# Reshaping a nanobody against a TIGR00266 family protein

The target was a TIGR00266 family protein from Gammaproteobacteria, possibly a single domain of it: MAATFTLIGTIEPFLHCNLKQGDRVHCESNAMVMMESNLELKGQMRGGFMQSMLRRFATGESIFQQQIEAVRGEGDCLLAPTLDGDLQVLEIGANQYMLSDGAFVACHDTVEIRANVQSNIGGALFGSTGGFVIMQTQGHGQVVVSGFGSLFEIEVTPDKDVTIDNGHVVCWDSRLNYSASLATGQRQGFLGNIVNSMTSGEGVVLRFSGQGKVVLCSRNRNTYQGWIQSLLGSNSGGRDSGRSLGDFL

The starting binder was a nanobody of 121 residues: QVQLVESGGGLVQAGGSLRLSCAASGFTISDGAAHWYRQAPGKEREWVAAIFLYSGRTHYADSVKGRFTISRDNAKNTVYLQMNSLKPEDTAVYYCNVLDNRKEGKYEQYWGQGTQVTVSA

Predicted complex (target, then binder):
Amino acid sequence: MAATFTLIGTIEPFLHCNLKQGDRVHCESNAMVMMESNLELKGQMRGGFMQSMLRRFATGESIFQQQIEAVRGEGDCLLAPTLDGDLQVLEIGANQYMLSDGAFVACHDTVEIRANVQSNIGGALFGSTGGFVIMQTQGHGQVVVSGFGSLFEIEVTPDKDVTIDNGHVVCWDSRLNYSASLATGQRQGFLGNIVNSMTSGEGVVLRFSGQGKVVLCSRNRNTYQGWIQSLLGSNSGGRDSGRSLGDFL
Amino acid sequence: QVQLVESGGGLVQAGGSLRLSCAASGFTISDGAAHWYRQAPGKEREWVAAIFLYSGRTHYADSVKGRFTISRDNAKNTVYLQMNSLKPEDTAVYYCNVLDNRKEGKYEQYWGQGTQVTVSA
């Protein structure tokens, strides 16, 4: 019993879901583009991601924000992520994945996704959320992820560790070891460097070791947002052509 | 050391029942998820059931739904699979799998050694 997931299109595809009566698909908020009348959209919780995680820890509820169910017979729907980019279907079972914040699009109802705020992973924890958020798959079925821009898989092997800019990581094999660090300079005050990287757009990186896949995306949503903000003049000035470091921090 | 040990397998006639146990040592299974998988000779490993230890929610493969029940006993640090109305196609080695959601930044997956279940016609 599982909805059928199909990617439609070659560039910026839709996720097509076919549901038999009683089938359910968990999805992120605002993913639904179209659904047939036999389907029903349920569970429209629109709290902040951090609020949803804390509430679920306290209540044991899943972190899923919406669900589509075939209540009146078989039906189809189309889902899509918020950002420009690509989709990938992950098989969950003997392989489990860690997902970056924002990667989740949809999954079968036999999959559970648990989010944890990781305060102890290297020095990557000072940013937009006040903690490093990782989502972990459990159970069995399929999970659909998205990334900004195009997606590319790499294989990490025991022979060679891989370092990847945190903003380009979509998901990785849960068996991989990982750690966070600054992309540059690590002998200067560690906390100061992390804060500067987050405010200047210089990346925090993840180093992976072991055996398993990592999925990358070609665009970094945070640096793109920062670039847009600098063009718009985040201090309401907008036209400071000689801006000092303080104007950007 | 972390260890998962399955037990309770054996030979049973069709229509019979068995209860598998998966005892954990070296960690507490009260947080994370536990799964049962099975592998018949010459076939790929197949998922059977899951219990999400934080919430207690359970899920089953269609082939076993209504016949098998996954459960846990936190005091004994043990996960169970109650298998009823067994069929010859249930014959396989059954493996316990636990995903440990540690507080540190590394998530660990553990497997047991497997226990044989044979269902005779």

The site lay on target strands carrying Glu112, Arg114, Gln136 and Gln138, and on nearby loops containing Gly93, Ala94, Thr110 and Gly139. Residues are numbered sequentially along each chain, without an antibody numbering scheme. However believable they look, all the structures and binding effects here were computed, and none was measured.

At the outset, the nanobody's Asp31 and Arg57 formed salt bridges with target Arg114 and Glu112, while its Phe52 rested against Glu112, Gln138 and Gly139. Framework residues met the target's loops, and CDR3 reached toward Met98, Gln136 and Tyr178. Each candidate was built on the best design so far, the incumbent, and compared with it.

## Candidate 1: D31E, A33N, H35K and N101A

With D31E, A33N and H35K in CDR1 and N101A in CDR3, predicted binding was much weaker. Binder Asp31 had paired with target Arg114, Ala33 had lain against Gln138, and His35 had hydrogen-bonded to the backbone of Gly139. Asn101 had only grazed target Gln136. The candidate could not be placed reliably, so its contacts were unknown. Longer side chains may have crowded the CDR1 contact, but no single mutation could be blamed.

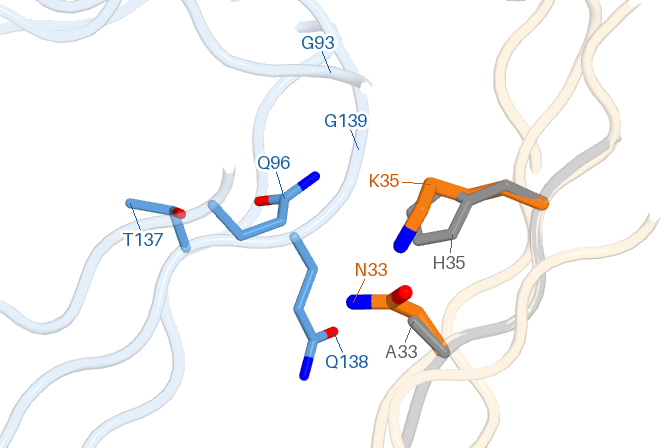
H35K and A33N laid onto the earlier pose near target Gln96, Gln138 and Gly139, with old side chains gray, new ones orange and target residues blue. In every panel, a dashed line is a polar contact in that particular model; the description keeps to bonds found in a majority of the models.

## Candidate 2: D100V

The CDR3 mutation D100V gave a poorer predicted binder. Asp100 had no consistent contact with the target, and the valine variant had no dependable pose, so contacts could not explain the loss. Perhaps the aspartate helped hold the loop in shape. The starting design remained the incumbent.

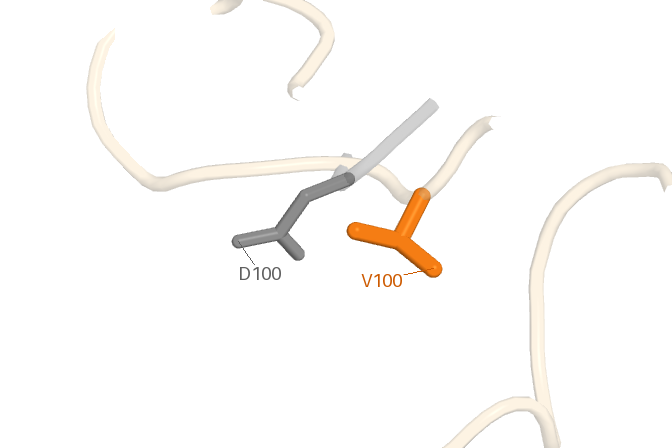
D100V, with no target residue near enough to be drawn.

## Candidate 3: E104D

E104D, also in CDR3, was predicted to strengthen binding. Glu104 had brushed target Asn120, whereas the shorter aspartate kept the charge but found no regular partner. Elsewhere, binder Asn101 gained a hydrogen bond to target Gln136, and Lys106 let go of Asn177. The benefit was therefore probably indirect, arising from how the loop settled. This candidate became the incumbent.

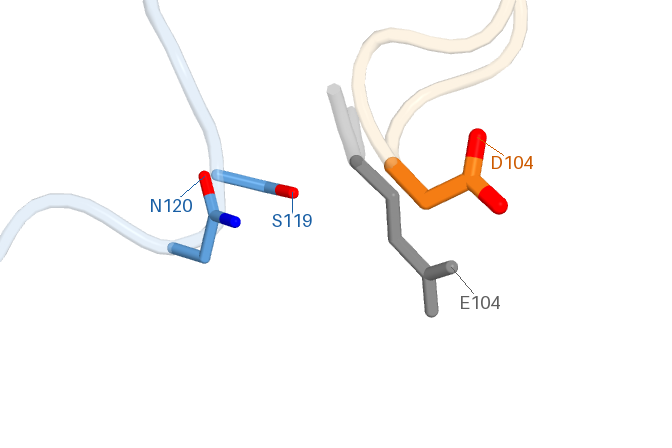
E104D beside target Ser119 and Asn120.

## Candidate 4: L99Q

The modelled interface improved greatly with L99Q, at the base of CDR3. Leucine had sat against target Gln96 and Gln138, polar side chains with which it could not hydrogen-bond. Glutamine stayed against Gln96 and formed hydrogen bonds to it and to the backbone of Gly93, which suggested that this spot suited an amide.

Farther along the loop, the backbone of binder Arg102 and Lys103 bonded to target Asn116. Some contacts of binder Ala33, His35 and Tyr37 were lost, but the trade was favorable and L99Q was carried forward.

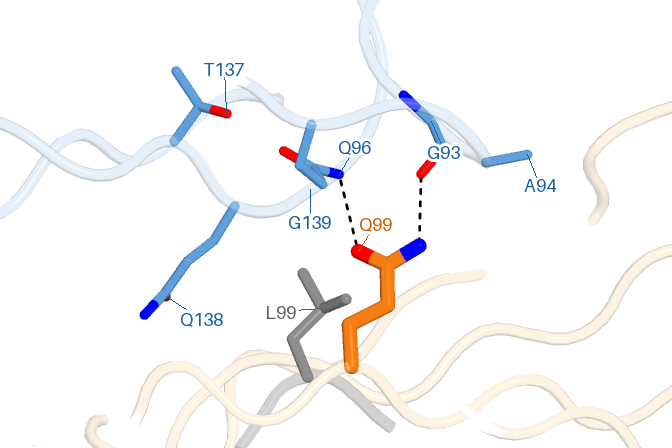
L99Q among target Gly93, Ala94, Gln96 and Gln138.

## Candidate 5: A33V

A33V in CDR1 was predicted to be very harmful. Alanine had been in marginal contact with target Gln138 and Gly139, and valine only skimmed Gly139. Meanwhile, the backbone of binder Lys103 lost its hydrogen bonds to target Asn116 and Gln118. In this setting, the branched side chain seemed to unsettle CDR3 while adding no useful packing, and the incumbent stood.

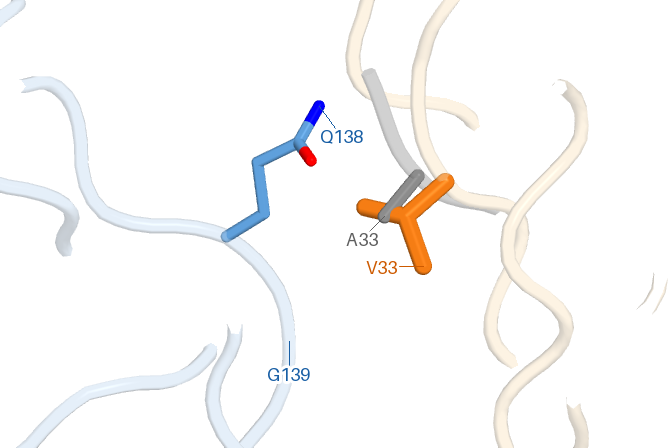
A33V next to target Gln138 and Gly139.

## Candidate 6: G32L, Y54L, N101S and K103T

Combining G32L, Y54L, N101S and K103T across all three CDRs produced a far poorer predicted binder. Leu32 lost the glycine's faint contact with the target, while Leu54 kept the tyrosine's contact with target Arg114 and also reached Gly60. Ser101 hydrogen-bonded to target Gln136 but gave up the asparagine's bond to the Thr137 backbone.

Thr103 lacked the lysine's contact with target Thr59 and its backbone bonds to Asn116 and Gln118. The salt bridge from binder Asp31 also disappeared. A loosened CDR3 was a plausible cause, though these mutations could not be judged separately.

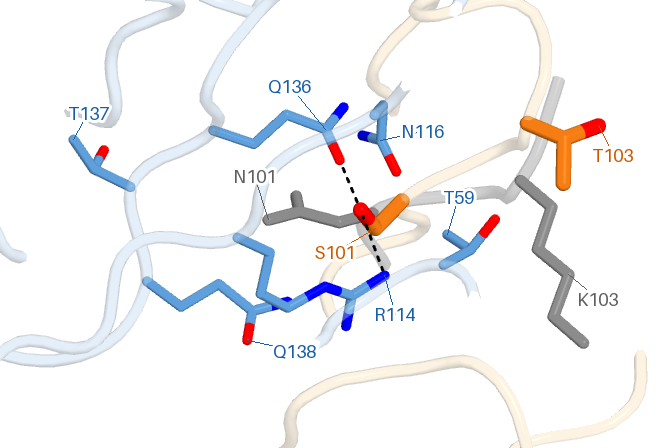
N101S and K103T near target Thr59, Asn116, Gln136 and Thr137.

## Candidate 7: F52Y

F52Y in CDR2 was predicted to weaken binding sharply. Phenylalanine had nestled against target Val111, Glu112, Gln138 and Gly139. Tyrosine gained a hydrogen bond to the backbone of Thr110 but lost touch with Val111 and Gln138, and several CDR3 contacts went too. Accommodating the hydroxyl may have cost more than its bond returned, so Phe52 stayed.

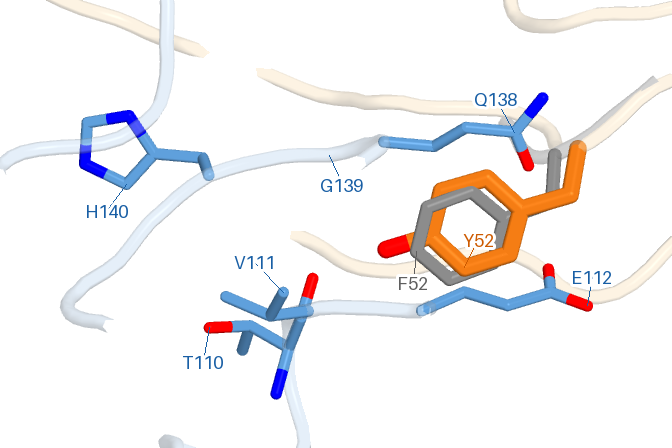
F52Y beside target Thr110, Val111, Glu112, Gln138 and Gly139.

## Candidate 8: A33V, Y54S, K106Y and Y107I

Predicted binding was stronger with A33V, Y54S, K106Y and Y107I together. The nanobody shifted on the target. In CDR3, where Lys106 had hardly reached target Gln136, Tyr106 lay against Met98 and hydrogen-bonded to Gln118 and Tyr178, using both its ring and its polar character. Ile107 left the old tyrosine's contacts with target Gln96, Ser174 and Arg175 to rest on Gln136 and Gln138, with its backbone bonded to Gln136.

Binder Val33 now fitted against target Gln138, and Gln99 moved to Gln138 and the Gly139 backbone. Target Arg114 lost both its contact with binder residue 54 and its salt bridge with Asp31. No mutation could take sole credit, but valine at 33, costly on its own, was evidently tolerable in this arrangement. All four mutations passed into the new incumbent.

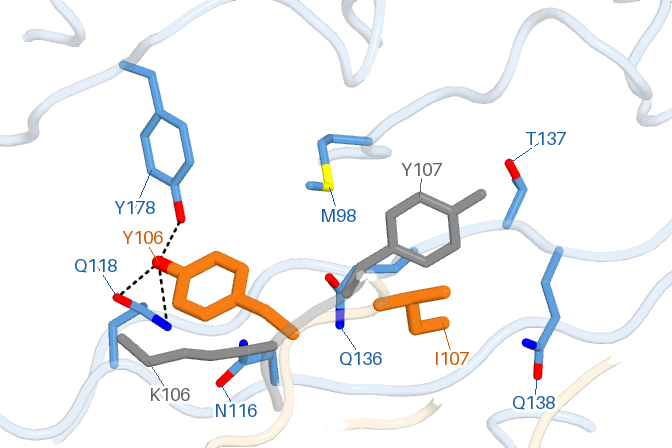
Y107I and K106Y near target Met98, Gln118, Gln136, Gln138 and Tyr178, with the old binder laid onto the new pose.

## Candidate 9: G32V

With G32V in CDR1, the modelled interface deteriorated badly. Gly32 had only just reached target Gln138, and the valine variant yielded no trustworthy pose. So faint a contact did not explain the loss. Glycine allows tight turns and close spacing, and the loop may have needed either.

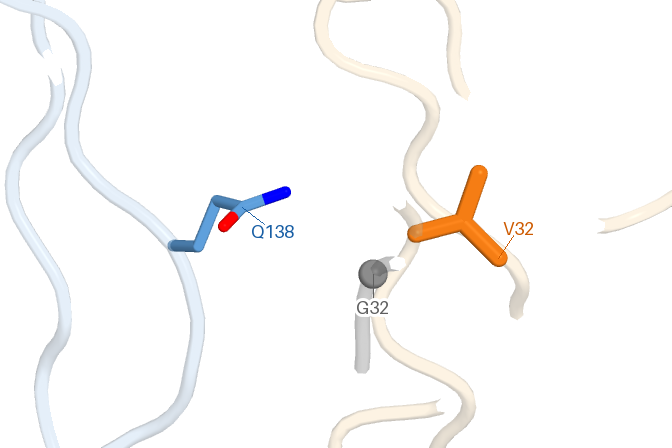
G32V near target Gln138.

## Candidate 10: D104E

Restoring glutamate in CDR3 with D104E made predicted binding much weaker. Aspartate had lightly touched target Thr59 and Asn116, and glutamate grazed only Thr59. The larger changes were next door: binder Gly105 lost its backbone bonds to target Asn116 and Gln136, and Tyr106 lost its bond to Tyr178. As in candidate 3, the shorter acid seemed to suit the loop's shape, and it was kept.

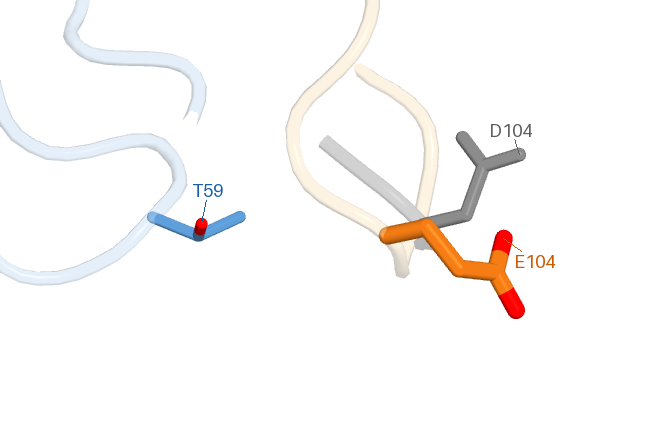
D104E near target Thr59.

## Candidate 11: G32N, F52W, Y106M and I107H

The set G32N, F52W, Y106M and I107H was predicted to be harmful. The pose shifted, and Asn32 made no lasting contact. Trp52 gained a hydrogen bond to target Glu112, and binder Arg57 formed a salt bridge with that same residue.

In CDR3, however, Met106 merely leaned on target Tyr178, without the tyrosine's hydrogen bonds, and His107 left Gln136 and Gln138 for Gln96 and Ser174. Binder Gln99 and Asn101 also released Gln138. The gains in CDR2 apparently could not offset these losses, although individual effects remained unresolved.

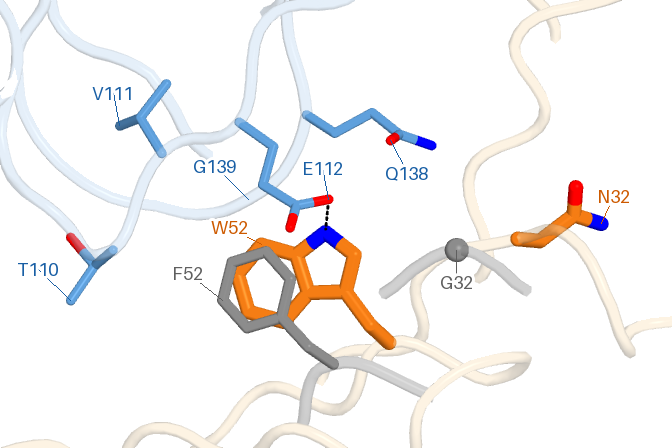
F52W and G32N with target Thr110, Glu112, Gln138 and Gly139.

## Candidate 12: D31P, V33G, R57P and Y106A

D31P, V33G, R57P and Y106A together were predicted to weaken binding severely. No credible pose emerged. Binder Asp31 had been only loosely near target Arg114, but Val33 had contacted Gln138, Arg57 had bonded to the Asp109 backbone, and Tyr106 had engaged Met98, Gln118 and Tyr178. Removing these side chains while introducing rigid prolines could have cost both contacts and loop shape.

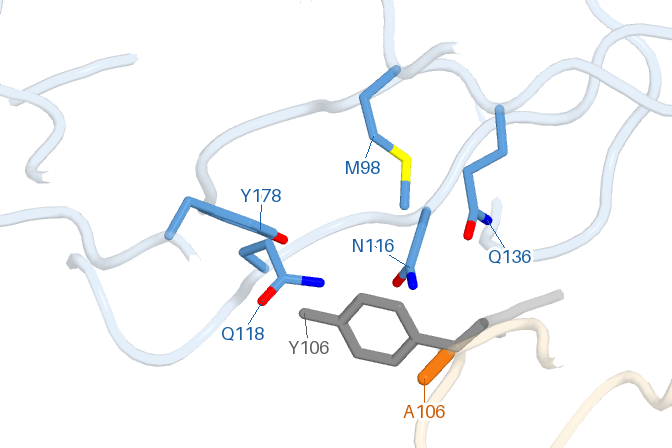
Y106A laid onto the earlier pose near target Met98, Gln118 and Tyr178.

## Candidate 13: F52Y

On the current incumbent, F52Y again gave a much poorer predicted binder. Tyrosine stayed against target Glu112 and swapped phenylalanine's packing with Thr110 for a hydrogen bond to its backbone. Binder Arg57 exchanged its bond to target Asp109 for a salt bridge with Glu112, and Tyr106 lost its bond to Tyr178. In both backgrounds, then, the added hydroxyl appeared to disturb the wider fit.

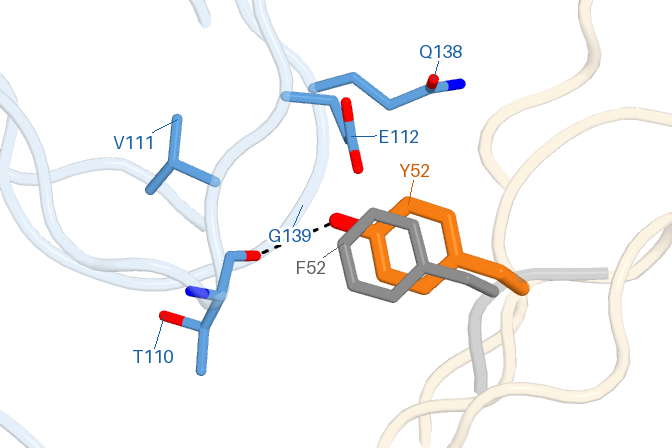
F52Y against target Thr110 and Glu112.

## Candidate 14: I107T

The modelled interface deteriorated with I107T in CDR3. Isoleucine had rested on target Gln136 and Gln138, while the smaller, more polar threonine scarcely reached them and lost the backbone bond to Gln136. Binder Asp31 regained its salt bridge with target Arg114, but Tyr106 lost its bond to Tyr178. Isoleucine's extra hydrocarbon probably helped seat this stretch of the loop.

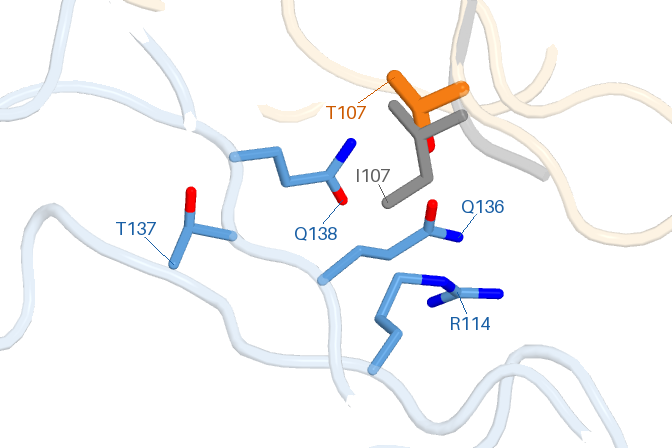
I107T near target Arg114, Gln136 and Gln138.

## What this target favored

The best design overall was candidate 8, carrying A33V, Y54S, L99Q, E104D, K106Y and Y107I. It was a far better predicted binder than the starting nanobody, and its interface was modelled with confidence.

Its sequence was: QVQLVESGGGLVQAGGSLRLSCAASGFTISDGVAHWYRQAPGKEREWVAAIFLSSGRTHYADSVKGRFTISRDNAKNTVYLQMNSLKPEDTAVYYCNVQDNRKDGYIEQYWGQGTQVTVSA

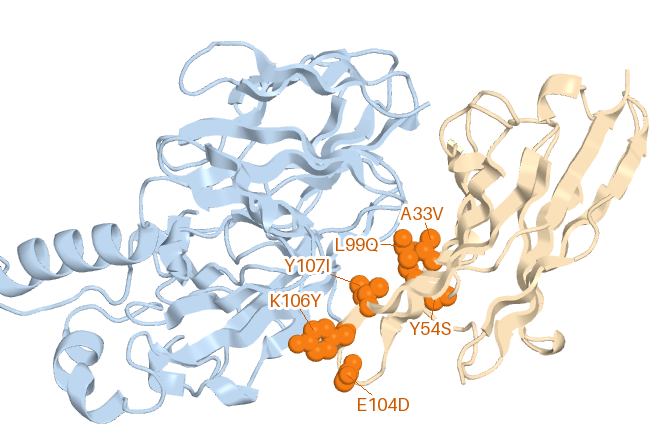
The whole final complex, with the target pale blue, the binder pale orange and the side chains that differ from the start as orange spheres.

The predictions favored a CDR3 fitted closely to the target's glutamine-rich strands. That meant glutamine at binder position 99, able to hydrogen-bond in either pose, and Asn101 bonded to target Gln138. It also meant the shorter acid at 104, which left the Gly105 backbone bonded to target Asn116 and Gln136. Tyrosine at 106 bridged target Met98, Gln118 and Tyr178, and hydrophobic isoleucine at 107 covered Gln136 and Gln138.

Around this loop, the preferred design kept phenylalanine at 52 against target Thr110 and Glu112, with binder Arg57 and His59 at Asp109. Its His35, Tyr37, Trp47 and Trp111 rested on the target's loops. Valine at 33 fitted only alongside the mutations that accompanied the shifted pose.

The predictions argued against a hydroxyl on the ring at 52, a smaller polar residue at 107, and replacing Gly32 or Asp100, even though those last two hardly met the target, if at all. Salt bridges to target Arg114 or Glu112 proved dispensable, and regaining one never rescued a candidate whose CDR3 had loosened.